The starting design was a 125-residue nanobody set against a putative restriction endonuclease domain-containing protein from Cyanobacteriota. Its third binding loop, CDR3, lay along a largely helical surface, while CDR1 reached the loops beside it.

Target sequence: MSVTVPIQAIELTPGSQIIIPNLSWQEFEQILIDLGEKSSSRITYYRGTLEIMSPLALHERPHRIIADIVKVILDIQGRDWEDFGSTTLKRPEIAGIEPDTCFYIQNADKVKGCTNLDLKQYPPPDLAIEADVTSKTTLDAYEAMGVPEVWIYRSKQLKIYLLSNQGYVEIANSPIFPGLPLTELIPQLVQKAIDEGTSRMLRDLRNQFPQL

Starting nanobody: QVQLQESGGGTVQPGGSLKLSCSAAPELFRWFAEVGWFRQAPGQEREFVAGIELRKGKTYYADSVKGRFTISRDNAMNAVYLQMNSVKAEDTAVYYCAAPLILSSDYSEDYYLYWGQGTQVTVSS

Structure prediction before any mutation:
Amino acid sequence: MSVTVPIQAIELTPGSQIIIPNLSWQEFEQILIDLGEKSSSRITYYRGTLEIMSPLALHERPHRIIADIVKVILDIQGRDWEDFGSTTLKRPEIAGIEPDTCFYIQNADKVKGCTNLDLKQYPPPDLAIEADVTSKTTLDAYEAMGVPEVWIYRSKQLKIYLLSNQGYVEIANSPIFPGLPLTELIPQLVQKAIDEGTSRMLRDLRNQFPQL
Amino acid sequence: QVQLQESGGGTVQPGGSLKLSCSAAPELFRWFAEVGWFRQAPGQEREFVAGIELRKGKTYYADSVKGRFTISRDNAMNAVYLQMNSVKAEDTAVYYCAAPLILSSDYSEDYYLYWGQGTQVTVSS
């Protein structure tokens, strides 16, 4: 005897996840509708596998701080950017994902005026940032979108992944920020923000690195 | 990962002098906010000794070494020096240089990412 419950009746404890295999794209889209705008859960879908994850509050600060650091570095360098946050990225019938945050940098000009991000009309984000547990489904979804660079911040460590012909590979140097020691710098700055305040850390970053 | 190199350690008599050096490859050194010296005696926790901000030259000293030790920098040589004068038996320790990429308000070891392997300083008759 099976029991059916509405998806919105399920309460995930922070940091937990549900994996639902063998879902069609249409079933995935219906779940998105049923969860609605009030859901705090992160959704990832790739070729039939749906992951629903409830983020830990502890993990929300790091990705927000990292996004602020990215903006300040780009501002110091005089570079344009557009932060599209957790905007859902979709490749219909294949993949859907809500990043912790995502940026257009090289393609910033191509998304000016965009109010509805449709990957048939616009390129994918140049950078996606994840501060929570990341699965193979997450990386597969980003690969289907064609996101060239993904940052994963976990356990006070930053790893940088670049999309290659063989999927994502870990790299030491971001092509977006050549020559910057980001895998060492970002964790120190995140910790400084937590210890001393984000606004204080950002002012210190500008003062210590007036040119990048 | 040992990316800083200490040199100059050895044995010195009480009241004597010794100069320690800390260096790194230029491509790494240019990112350092400061260089600090720490020391650890057997059975003791590692303690801060002296530090210097590489851009502004501001120096910091632990109370136990003020007036006796002088820290200096040579950014052209990608090096920092600790001049130890009027040494005491209590200065016997392994001395480490270390560097963070950002300045810290409290000299917490958590901000010091790059460490040398250490150099032994022994003060004995």

All structures and outcomes here were computed, and no affinity was measured. Numbering is sequential along each chain, without an antibody scheme, so every residue numbered above 125 belongs to the target.

In CDR1, Trp31 rested on a mostly nonpolar target patch formed by Gly179, Leu180, Pro181, Phe209 and Leu212. In CDR3, Leu101 and Ile102 packed against the target between Pro181 and Lys192, and the backbone of Leu101 and Leu103 made hydrogen bonds to Gln188, Lys192 and Gln208. Ser105 bonded to target Glu196 and Tyr111 to Asp195, while Leu113 and Tyr114 lay against Glu184. Each step mutated the best design so far, called the parent, and was judged against it.

The first mutation, p.Leu113Tyr, probably made no difference to predicted binding. Leucine had touched target Glu184 and Gln188, whereas tyrosine kept only Gln188. Neighbouring CDR3 residues gained some contacts and lost others, in what seemed an even exchange. The parent was kept.

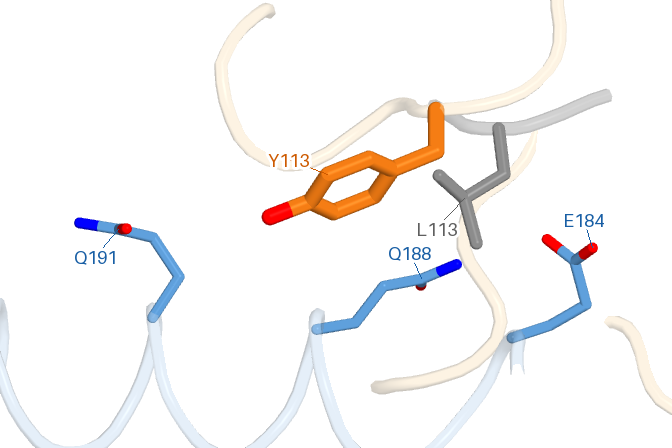
The p.Leu113Tyr mutation, with the old side chain in gray, the new one in orange, and target Glu184, Gln188 and Gln191 in blue. Throughout, dashed lines are the polar contacts of just the one model drawn; the text goes by what most predictions agree on, which may be fewer bonds.

The p.Tyr111Asp change hurt modelled binding. Tyrosine had leaned on target Lys192 and hydrogen-bonded to Asp195, but the variant could not be placed reliably. Loss of the ring and a negative charge near Asp195 were both plausible causes, and Tyr111 stayed.

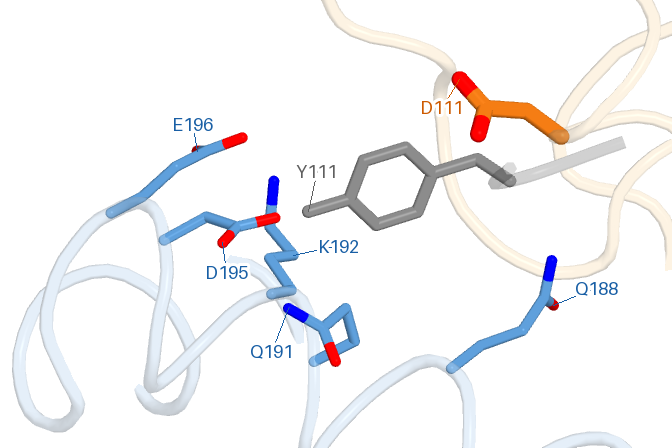
The p.Tyr111Asp mutation beside target Gln188, Lys192 and Asp195.

In predicted binding, the p.Ser104Lys variant was essentially unchanged. Serine had only grazed target Glu196, and lysine merely brushed Glu196 and Lys192. An opposite charge nearby was evidently not enough to produce a useful salt bridge, and the mutation was left behind.

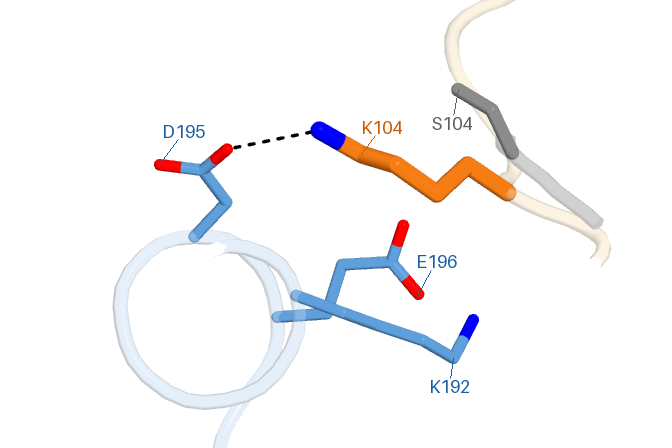
The p.Ser104Lys mutation near target Lys192, Asp195 and Glu196.

Binding was next computed for p.Asp110Tyr, which helped. Aspartate had scarcely reached target Gln188, whereas tyrosine bonded to it through the backbone and packed against Gln191. Leu101 and Tyr111 gave up their own backbone bonds to Gln188, though Tyr111 now packed on it, and Leu101 left Pro181. Aromatic rings can lie well against glutamine side chains, which may explain the net gain. This variant became the parent.

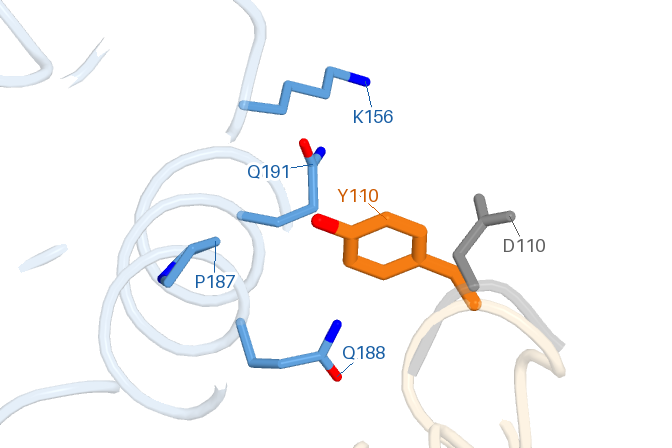
The p.Asp110Tyr mutation with target Pro187, Gln188 and Gln191.

Carrying p.Ser104Gly and p.Ser105Thr, the binder was predicted to bind far more weakly than the parent. Ser104 had made only glancing contacts, but Ser105 had held target Glu196 through both backbone and side chain. No dependable pose emerged. Glycine may have loosened the loop, or threonine's methyl group may have disturbed those bonds, and both were discarded.

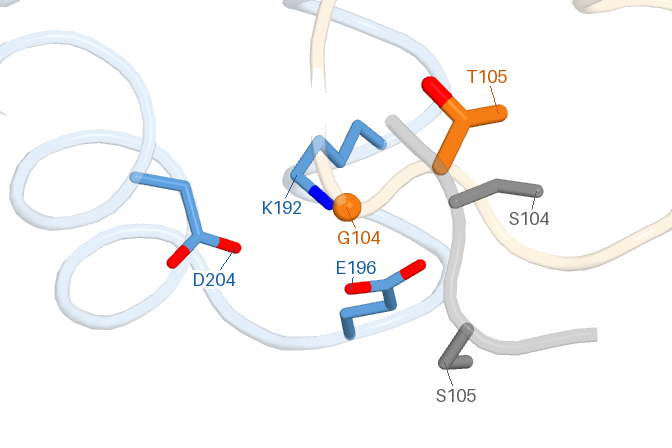
The p.Ser104Gly and p.Ser105Thr mutations laid onto the parent's pose, with target Lys192, Glu196 and Asp204.

The predicted affinity of the variant with p.Ile102Asp and p.Tyr110Ser came out far behind the parent's. Ile102 had nestled against target Gln188, Leu189 and Lys192, and Tyr110 against Gln191. The variant's position was uncertain. Burying a carboxylate beside Leu189 and removing the ring at 110 could each have been costly, and neither mutation was kept.

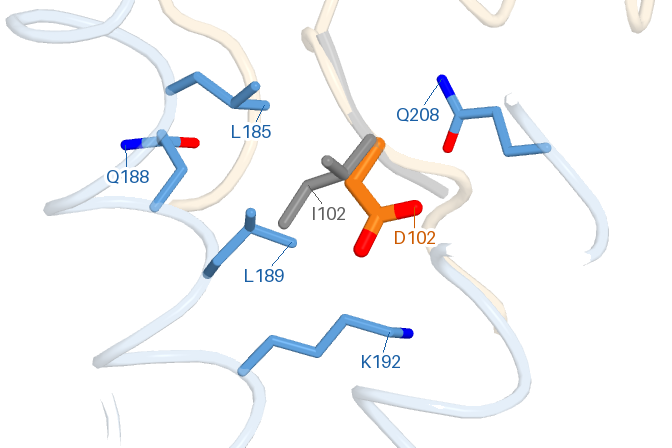
The p.Ile102Asp mutation laid onto the parent's pose, among target Leu185, Gln188, Leu189 and Lys192.

On its own, p.Leu103Thr probably impaired binding, according to the prediction. Both residues made the same backbone hydrogen bond to target Lys192, so the contacts did not explain the loss. Leucine was retained.

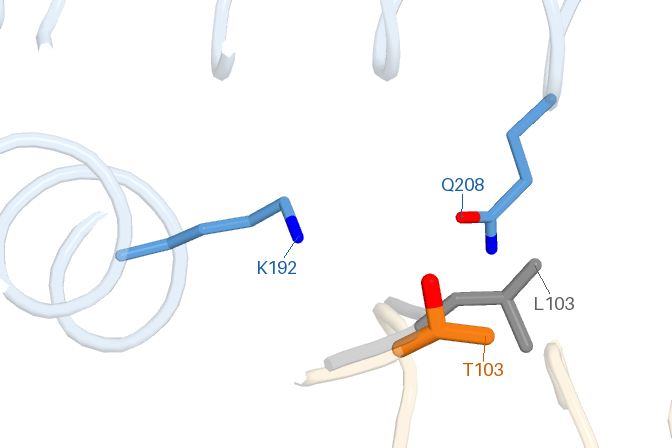
The p.Leu103Thr mutation beside target Lys192 and Gln208.

The p.Trp31Phe change hurt predicted binding severely. Tryptophan had spanned target Leu180, Pro181, Phe209 and Leu212, and with phenylalanine the complex had no trustworthy arrangement. The smaller ring presumably covered too little of this nonpolar patch. The parent stood.

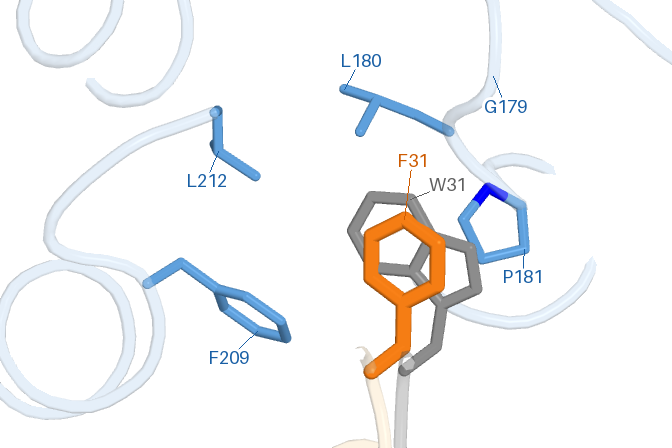
The p.Trp31Phe mutation with target Leu180, Pro181, Phe209 and Leu212.

In modelled binding, the variant with p.Ile102Arg and p.Ser104Pro was greatly impaired. It had no well-defined pose and was dropped. Arginine may have been too long and polar for isoleucine's place against target Leu189, or proline may have distorted the loop where serine had skimmed Lys192 and Glu196. The two effects could not be separated.

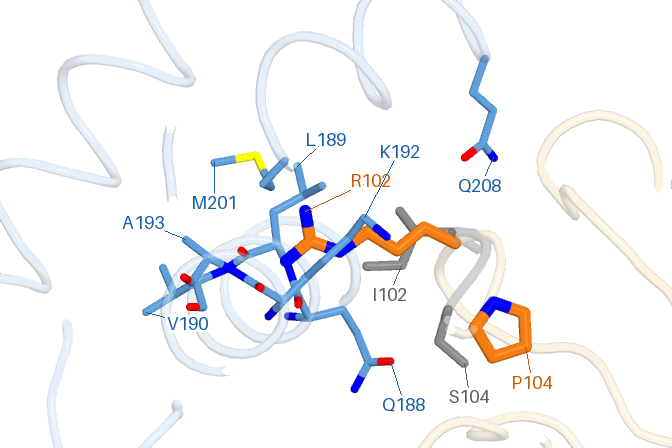
The p.Ile102Arg and p.Ser104Pro mutations laid onto the parent's pose, with target Gln188, Leu189, Lys192 and Gln208.

Binding was computed for p.Trp31Phe together with p.Ser105Lys, and the pair hurt it. Tryptophan's nonpolar packing and serine's bonds to target Glu196 were both at stake, but the new contacts could not be determined. Since p.Trp31Phe alone had done even more harm, this step gave no evidence against lysine itself. Neither was carried forward.

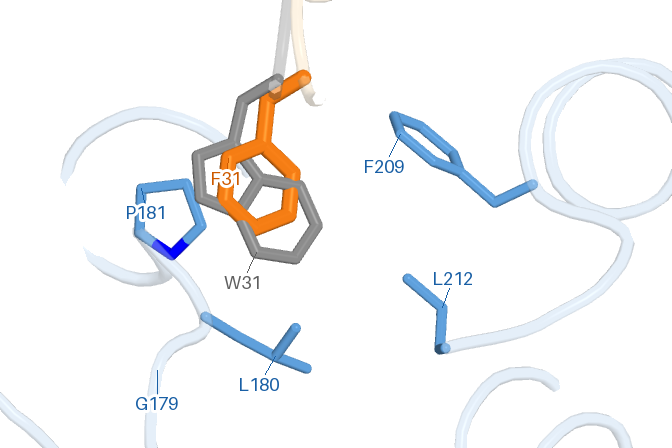
The p.Trp31Phe mutation of this pair, near target Leu180, Pro181, Phe209 and Leu212.

With p.Ser105Phe and p.Tyr110Thr, the binder formed a far weaker predicted interaction than the parent. Phenylalanine lacked the hydroxyl that had bonded to target Glu196, and threonine lacked the ring that had covered Gln191. Either loss could have mattered, and no reliable pose was found. The parent was kept.

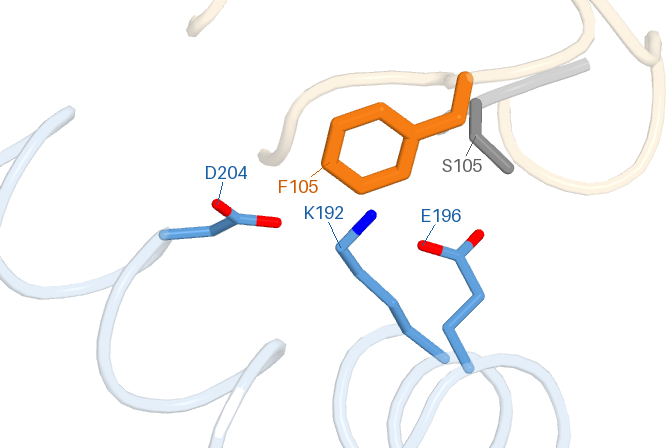
The p.Ser105Phe mutation beside target Lys192, Glu196 and Asp204.

The computed affinity of the p.Tyr111His variant fell far behind the parent's. Tyrosine had packed along target Gln188, Gln191 and Lys192, bonding to Asp195 and the backbone of Lys192. The variant could not be positioned with confidence and was set aside. Histidine is aromatic but shorter, so tyrosine's reach and hydroxyl seemed to matter.

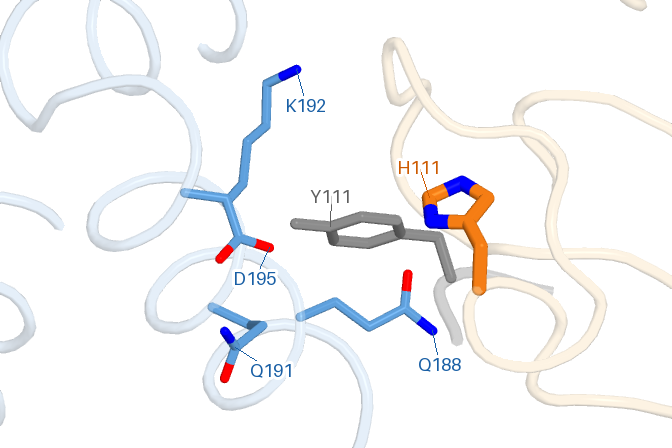
The p.Tyr111His mutation with target Gln188, Gln191, Lys192 and Asp195.

The mutation p.Tyr114His probably impaired binding in the model. Tyrosine had made only faint contact with target Glu184 in this parent, whereas histidine packed against it and formed a hydrogen bond, and Leu101 regained Pro181. These added contacts left the decline unexplained, and Tyr114 remained.

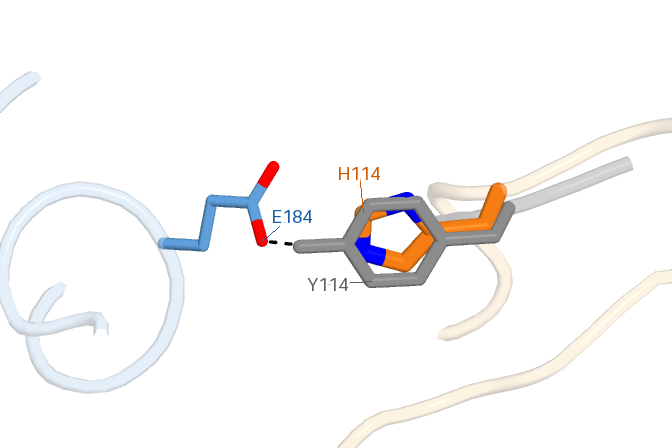
The p.Tyr114His mutation beside target Glu184.

The p.Ser104Phe change helped predicted binding greatly. Where serine had hardly met the target, phenylalanine packed against Gln188, Gln191 and Lys192. Leu101 and Tyr111 also recovered their backbone bonds to Gln188, although Tyr111 stopped packing on it. The ring probably exploited the hydrocarbon stems of these polar side chains, which the flexible lysine tried earlier had not done. This variant became the parent.

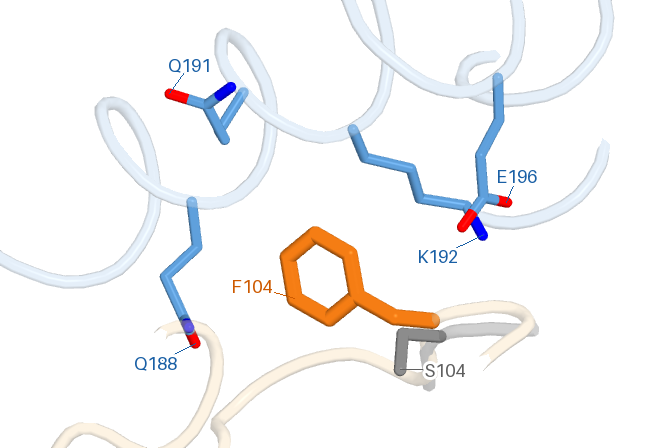
The p.Ser104Phe mutation with target Gln188, Gln191, Lys192 and Glu196.

Made on this parent, the p.Trp31Phe variant was impaired in predicted binding. Phenylalanine kept target Leu180, Pro181 and Phe209 but missed Leu212, consistent with a ring too small for the patch. New packing of binder Tyr114 on Glu184 did not compensate, and tryptophan stayed.

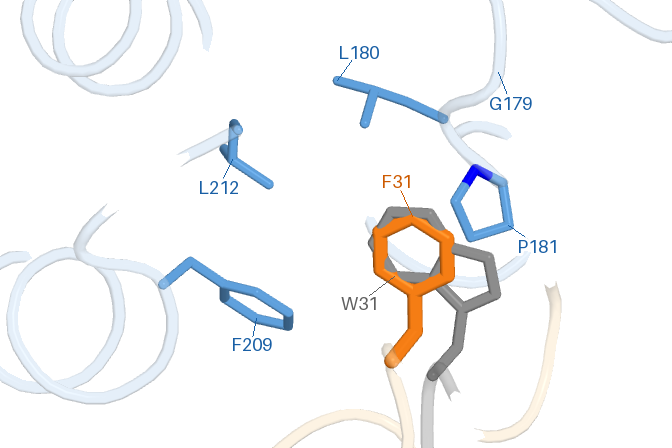
The p.Trp31Phe mutation among target Leu180, Pro181, Phe209 and Leu212.

Binding was modelled for p.Ile102Val with p.Ser108Arg, which together helped. Valine preserved the packing on target Gln188, Leu189 and Lys192 and added a backbone hydrogen bond to Gln188. Neither serine nor arginine at 108 made a lasting target contact. The smaller valine may have let the backbone settle, but an indirect contribution from arginine could not be excluded. Both passed into the new parent.

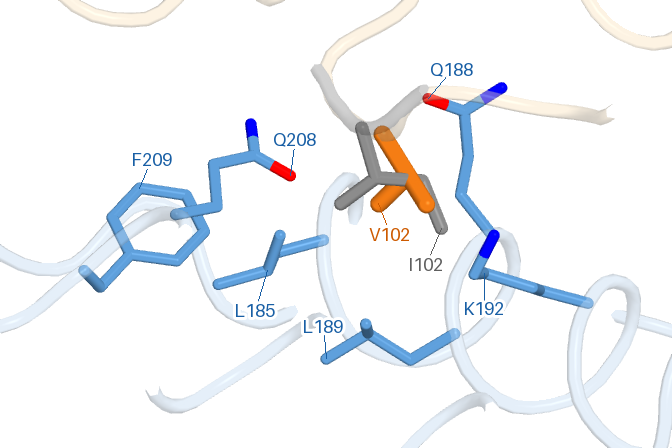
The p.Ile102Val mutation with target Leu185, Gln188, Leu189 and Lys192.

Carrying p.Tyr111Asp, the binder was expected to hold the target more weakly than this parent did. Aspartate kept the backbone bond to target Gln188 but lost the packing on Gln191 and Asp195 and the hydrogen bond to Asp195, again suggesting a need for tyrosine's side chain. Binder Tyr110 also left Gln191, and Arg55 in CDR2 shifted its bond from the backbone of Gln208 to that of Asn207. The mutation was not kept.

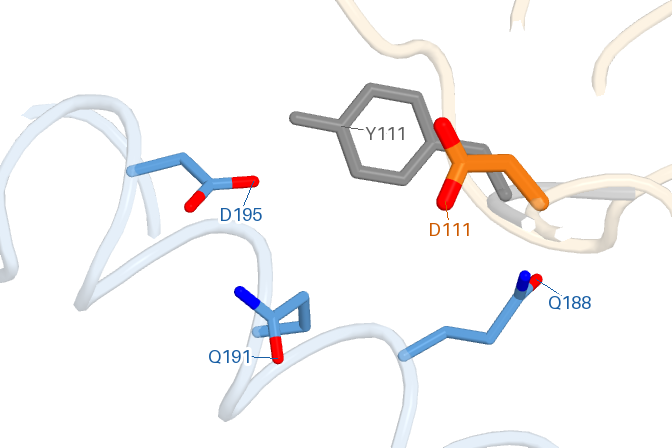
The p.Tyr111Asp mutation near target Gln188, Gln191 and Asp195.

The predicted affinity of the p.Trp31Phe variant, set against the same parent, came out behind. Phenylalanine reached only target Leu180 and Pro181, giving up Phe209 and Leu212. Binder Arg55 lost its bond to Gln208, and Tyr110 and Tyr111 both left Gln191, suggesting that tryptophan helped seat the other loops. The parent was retained.

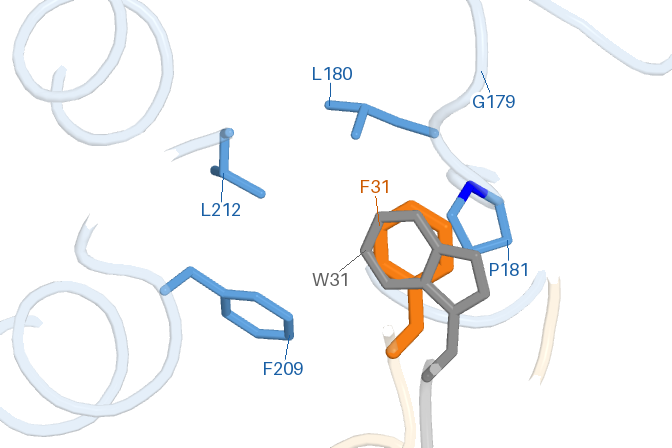
The p.Trp31Phe mutation beside target Leu180, Pro181, Phe209 and Leu212.

The best design overall carried p.Ile102Val, p.Ser104Phe, p.Ser108Arg and p.Asp110Tyr. Its interface was modelled with confidence, and its predicted binding was far better than that of the starting design.

Final nanobody: QVQLQESGGGTVQPGGSLKLSCSAAPELFRWFAEVGWFRQAPGQEREFVAGIELRKGKTYYADSVKGRFTISRDNAMNAVYLQMNSVKAEDTAVYYCAAPLVLFSDYREYYYLYWGQGTQVTVSS

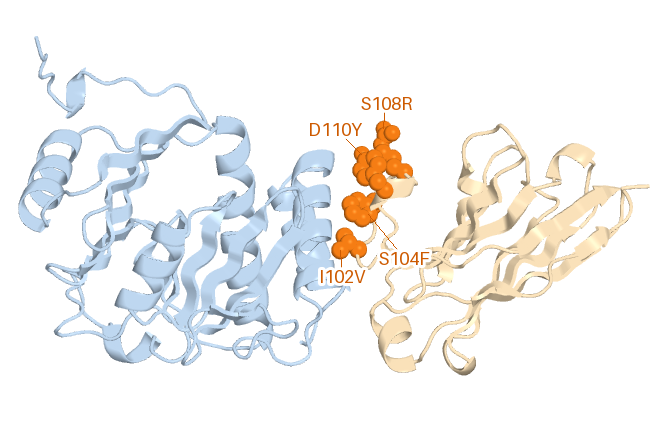
The whole final complex, with the target in pale blue, the binder in pale orange, and side chains that differ from the start as orange spheres.

For this target, the predictions favored aromatic side chains on two surfaces. The nonpolar patch was best covered by binder Trp31, with phenylalanine falling short on every parent tried. The helical face from target Gln188 to Asp195, despite its polarity, suited the rings of Phe104, Tyr110 and Tyr111, the last also supplying a hydrogen bond to Asp195. Alongside these, the favored design had a compact, branched nonpolar residue at 102 against target Leu189, backbone bonds from residues 101 to 103, and Ser105 bonded to Glu196, although positions 102 and 105 were never mutated alone.

The predictions argued against a smaller ring at 31, aspartate or histidine at 111, threonine at 103 and histidine at 114. Less certainly, because the mutations came in pairs, they also disfavored a charge at 102, glycine or proline at 104, threonine or phenylalanine at 105, and serine or threonine in place of the ring at 110.